The target was large ribosomal subunit protein uL23 from an Anaerolineae bacterium.

Target sequence: MNIYDVILRPITTEKVYRLRPEGKYAFEVAPKANKHEVKAAVEKAFEVNVVAVNMINIPPKRRRVGRRWIVSQPQRRKAIVKLAAGQSIRALETA

Starting binder: DLKLQIHGADLVVRALAEDMRESDDIRELRVQARRIEEFIEKLERKYERMRRRGELSEREARRFERQLRRLMREIRRLMREIERMAQ

All structures and binding effects here were predicted by a model, so experiments might show something different.

Q32R was predicted to boost binding greatly and became the template. In the binder's second helix, Q32 had only grazed target A91, E93 and T94, whereas arginine rested against T94. Binder V31 also gained contact with target A95, and binder I36 with target A91, although binder R35 lost its salt bridge to E93. The longer side chain may have helped seat this helix against the target's C-terminal tail.

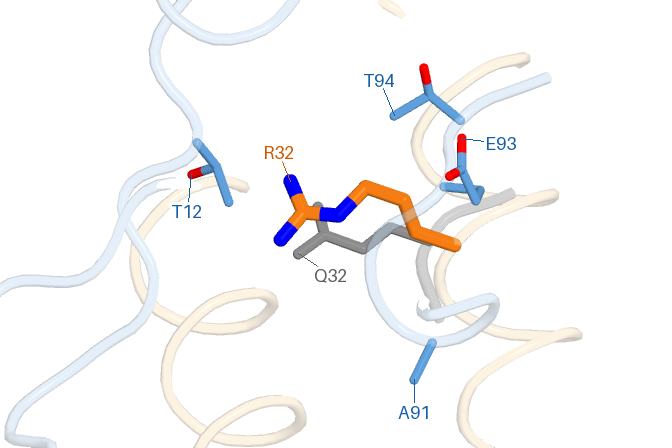
Q32R near target T12, A91, E93 and T94, with the old side chain in gray, the new one in orange and target residues in blue. Each close-up shows one of several predicted models, with close polar atoms joined by dashes; some don't hold up in repeat predictions, and the text doesn't count them.

D1Y+L4F+L11E was expected to hurt badly and gave no reliable binding arrangement. Binder D1 had been peripheral, but in the first helix L4 had nestled among target I3, Y4, K44 and A45, and L11 had touched target I7. Crowding at position 4 or a charge against I7 could have been responsible. The template was unchanged.

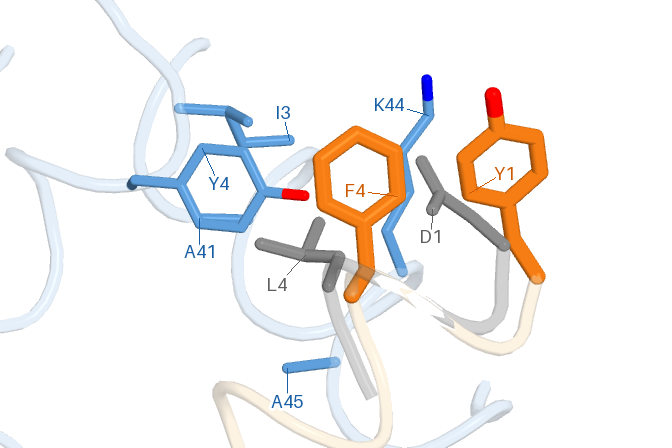
L4F and D1Y near target I3, Y4, A41, K44 and A45.

L11I+K46Y ranked worse and was dropped. Isoleucine kept target I7 and added P10, but tyrosine gave up the salt bridge from binder K46 to target E47 without finding another steady partner. Binder L4 also lost target A45. These losses plausibly outweighed the added nonpolar contact.

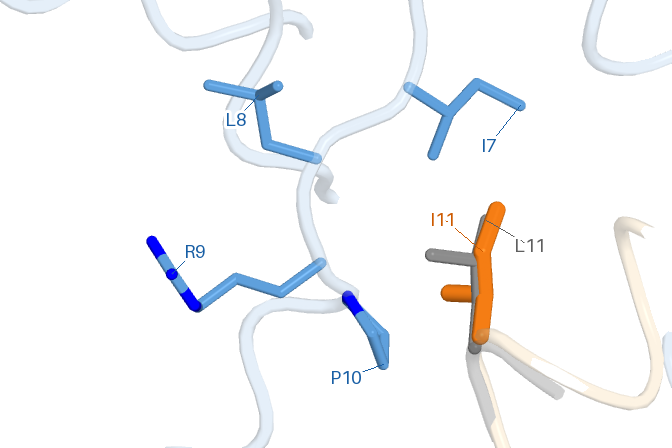
L11I beside target I7, L8, R9 and P10.

For V31R, the predicted effect was negative. Valine in the second helix had lain against target T94 and A95, which arginine hardly reached. A compact nonpolar side chain apparently suited this spot better than a long, charged one, and V31 stayed.

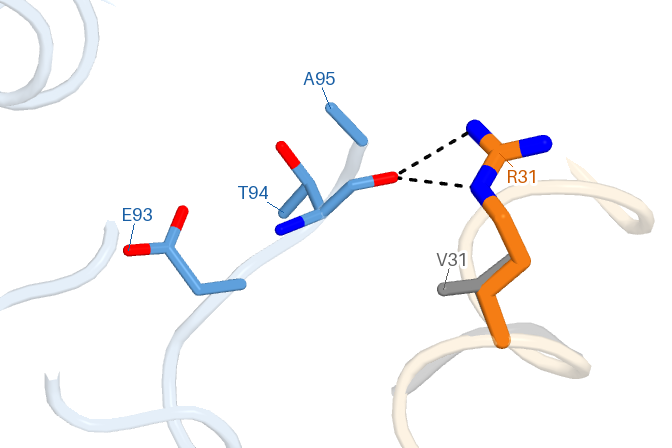
V31R near target E93, T94 and A95.

L11V+R32T+I36K was predicted to diminish binding and was not kept. Valine touched target R9 and P10 as well as I7. Threonine retained T94 and hydrogen-bonded to the backbone of target E93, while lysine traded I36's nonpolar contact with target A91 for a backbone hydrogen bond. These added contacts did not explain the decline, though losing the helpful R32 may have contributed.

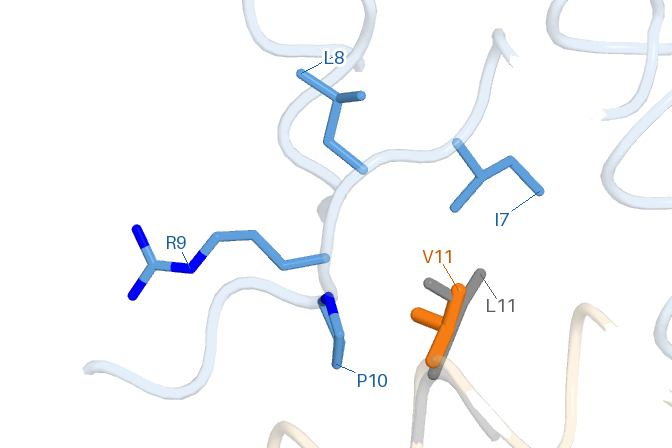
L11V alongside target I7, L8, R9 and P10.

L4Y+R35V ranked far worse, leaving the template in place. The new tyrosine kept target I3, Y4 and K44 but lost A45. Valine removed a positive charge near target R90 and touched R90 and A91, but gave up R35's contact with E93 and its hydrogen bond to the A95 backbone. Binder F39 also lost target A91. With both helices disturbed, neither mutation could be singled out.

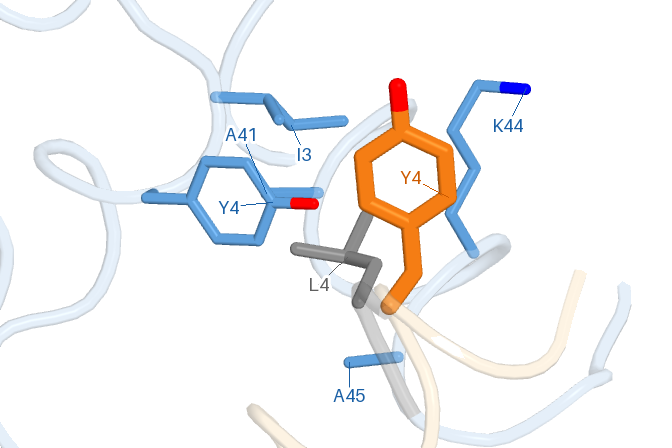
L4Y among target I3, Y4, A41, K44 and A45.

E28Y was expected to reduce affinity and was set aside. Like the glutamate in this second-helix position, tyrosine touched target T94, and it also leaned against and hydrogen-bonded to target Y17. However, binder I36 lost target A91, so accommodating the ring may have cost some fit farther along the helix.

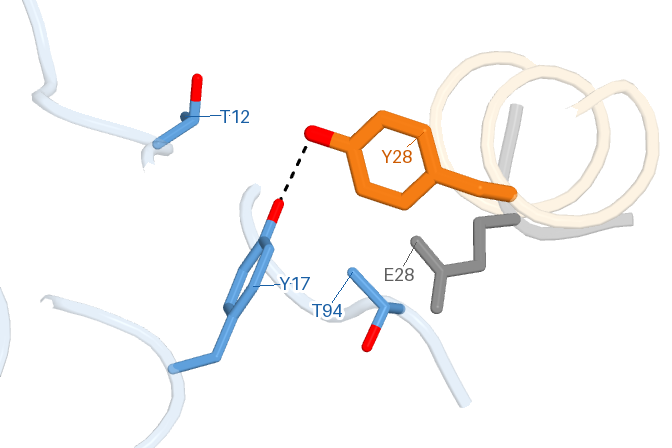
E28Y near target T12, Y17 and T94.

The predicted effect of Q5Y+L11M was strongly negative, and the model could not place the binder with confidence. Binder Q5 had lain against target A45 and E47 and hydrogen-bonded to E47, an arrangement a bulky ring might not reproduce. Methionine could also have altered the fit against target I7. Neither mutation was retained.

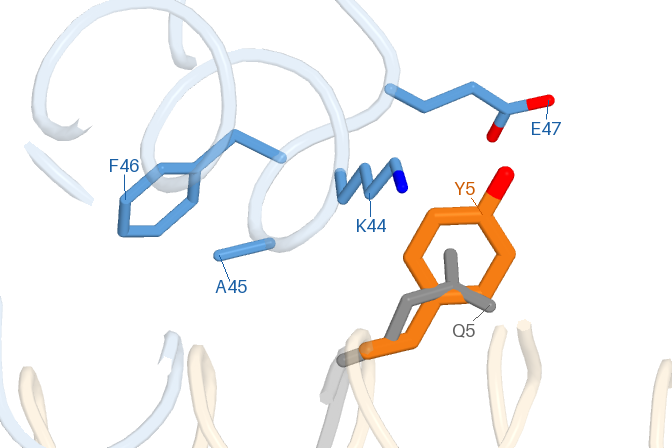
Q5Y beside target K44, A45, F46 and E47.

E28R+V31I+M79R ranked better and became the template. Reversing the charge at binder position 28 created a salt bridge with target E14 while preserving contact with T94. Isoleucine touched target T94 and A95 just as valine had, and position 79, in the third helix, had no steady target contact before or after. The salt bridge was the most plausible source of the gain, although E28R was not tested alone.

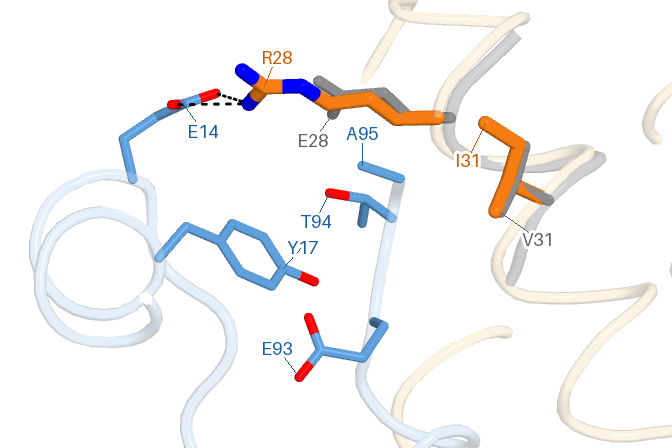
V31I and E28R near target E14, Y17, E93, T94 and A95.

D25N left predicted binding essentially unchanged and was not adopted. Neither aspartate nor asparagine in this binder loop made steady contact with the target, which was consistent with its charge mattering little.

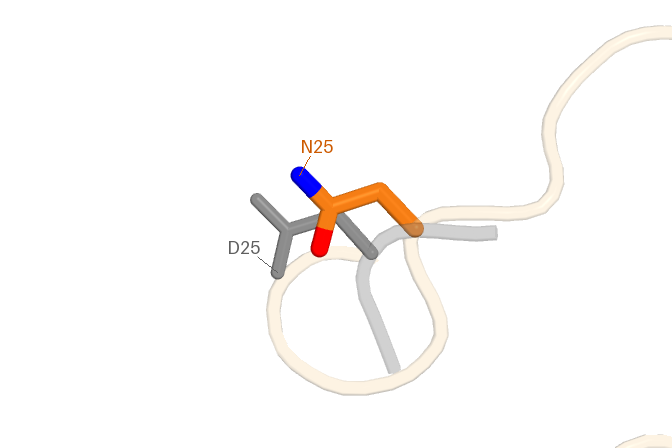
D25N, with no target residue close enough to be drawn.

The reversion I31V ranked about level with the template, which kept I31. Both branched, nonpolar residues rested against target T94 and A95. Isoleucine's extra carbon thus seemed to add little, suggesting that the earlier gain had come from E28R, M79R or both.

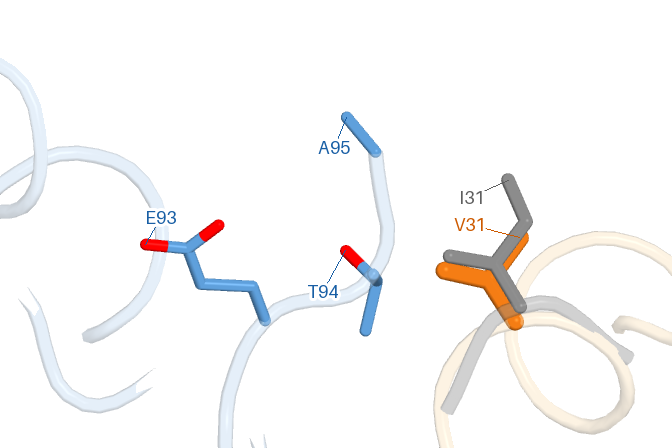
I31V next to target E93, T94 and A95.

Q5S+E38D+F39Q was predicted to diminish binding sharply, yielding no dependable bound structure, and was discarded. In the template, Q5 hydrogen-bonded to target E47, E38 formed a salt bridge with target R90, and F39 lay against target F46 and A91. Shorter side chains might have fallen short of the polar partners, while glutamine was probably a poor substitute for a ring on a hydrophobic patch.

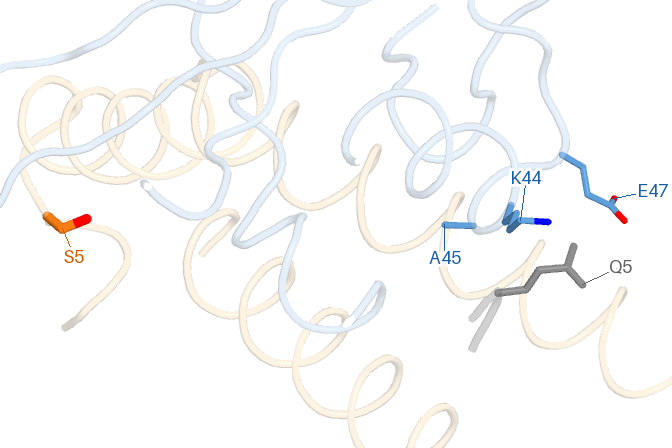
Q5S near target K44, A45 and E47, with the variant laid onto the earlier design's pose.

L11F+R27Q+R35A was expected to hurt considerably and was rejected. Phenylalanine extended beyond target I7 to L8, R9, P10, F27 and F46, while binder position 27 remained without a steady partner. Alanine still touched target R90 but lost the hydrogen bond to the A95 backbone. Elsewhere, binder H7 lost its packing against target Y4 while gaining a bond to the I7 backbone, and target T12 gained contact with binder D19 but lost binder R32. The R28 salt bridge to target E14 also broke. The large ring may have shifted the binder, though the shortened residue 35 could equally have contributed.

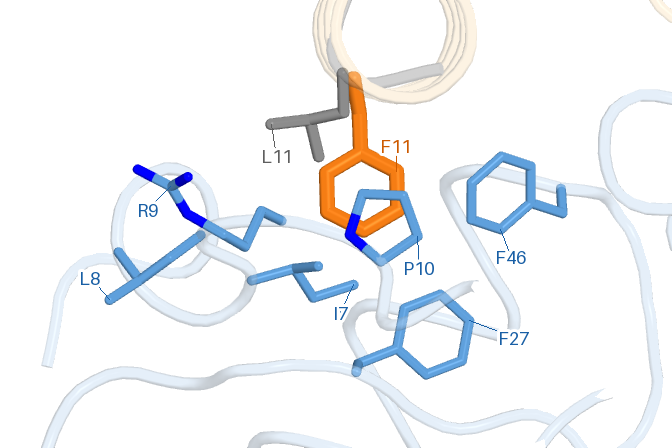
L11F among target I7, L8, R9, P10, F27 and F46.

H7D+R35K+F39L ranked much worse, with no trustworthy placement on the target, so the template stood. Binder H7 had touched target Y4 and hydrogen-bonded to its backbone, which aspartate would be ill suited to mimic. Lysine retained a positive charge where R35 had approached target R90, and leucine offered less surface than F39 to target F46 and A91. Any of these might have mattered.

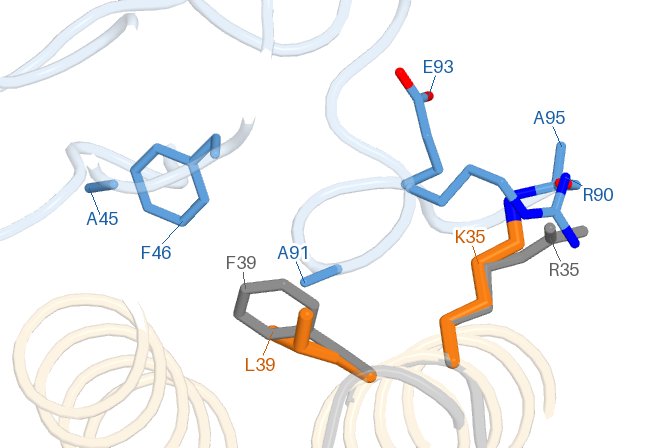
R35K and F39L near target A45, F46, R90, A91, E93 and A95, with the variant laid onto the earlier design's pose.

G8A+R35H was expected to enhance affinity and became the template. In the first helix, G8 had only brushed target A45 and F46, whereas alanine's methyl group settled against F46. Alanine also generally favors helices. Histidine, usually neutral, removed the like-charge pairing with target R90. It gave up the A95 bond but touched R90 and E93, hydrogen-bonding to both backbones and to the R90 side chain. Binder L11 also gained target L8. Both mutations made chemical sense, but their contributions were not separated.

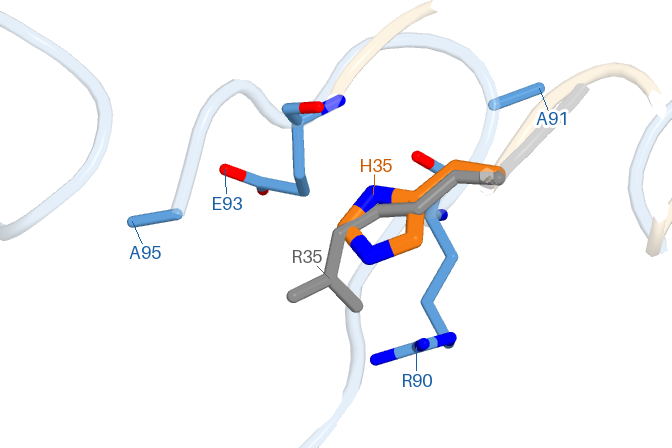
R35H beside target R90, A91, E93 and A95.

K3Q+A15N made no appreciable difference to predicted binding and was not carried forward. Glutamine touched target Y4 as lysine had. Asparagine kept A15's contact with target P10 and added hydrogen bonds to the P10 backbone and T12. Meanwhile, binder V12 exchanged target L92 for A91, and binder R32 lost T12. The new bonds may have been offset by these shifts or by the cost of shedding water.

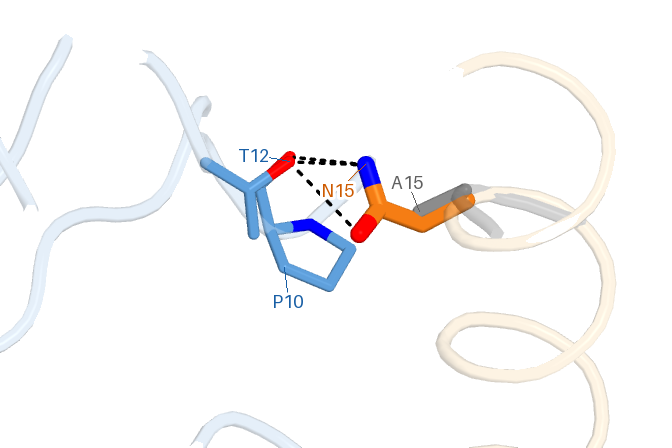
A15N next to target P10 and T12.

The best design carried G8A+E28R+V31I+Q32R+R35H+M79R. It ranked far better than the starting binder, and its interface was predicted with confidence.

Final binder: DLKLQIHAADLVVRALAEDMRESDDIRRLRIRARHIEEFIEKLERKYERMRRRGELSEREARRFERQLRRLMREIRRLRREIERMAQ

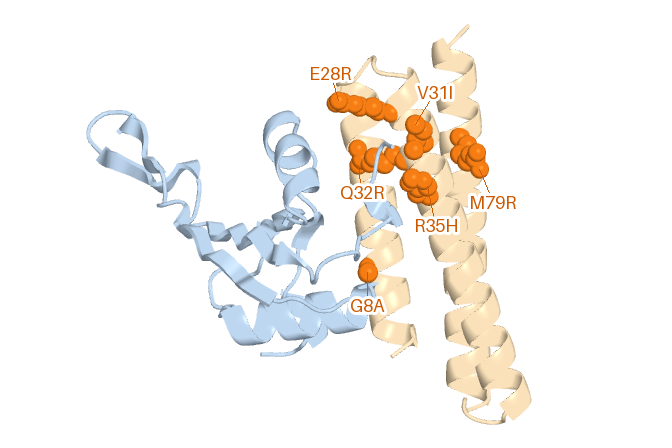
The final complex, with the target in pale blue, the binder in pale orange and side chains that differ from the start as orange spheres.

The predictions favored a binder that covered the target's hydrophobic surface with closely fitting side chains. In the first helix, L4 sat among target I3, Y4, K44 and A45, and L11 met target I7 and L8. Binder A8, V12 and F39 gathered around target F46, with F39 and I36 also covering A91. Every design replacing L4, L11 or F39 fared worse, though always with other mutations present.

Along the target's tail, the clearest preference was for arginine at binder position 32, which finally touched target T12 and T94 and hydrogen-bonded to Y17. Position 31 suited valine or isoleucine against T94 and A95. The favored combinations also placed arginine at 28, opposite target E14, and histidine at 35, bonding with target R90 and E93. Around these, the best design retained polar links from binder H7 to the target Y4 backbone, D19 to target T12, E38 to target R90, and Q5, K42 and K46 to target E47.

The predictions argued against arginine at 31 and tyrosine at 28 and, less directly, against aromatic rings at 4, 5 or 11 and the loss of established salt bridges. Added contacts alone were not enough, as several designs gained them while loosening others and ranked no better.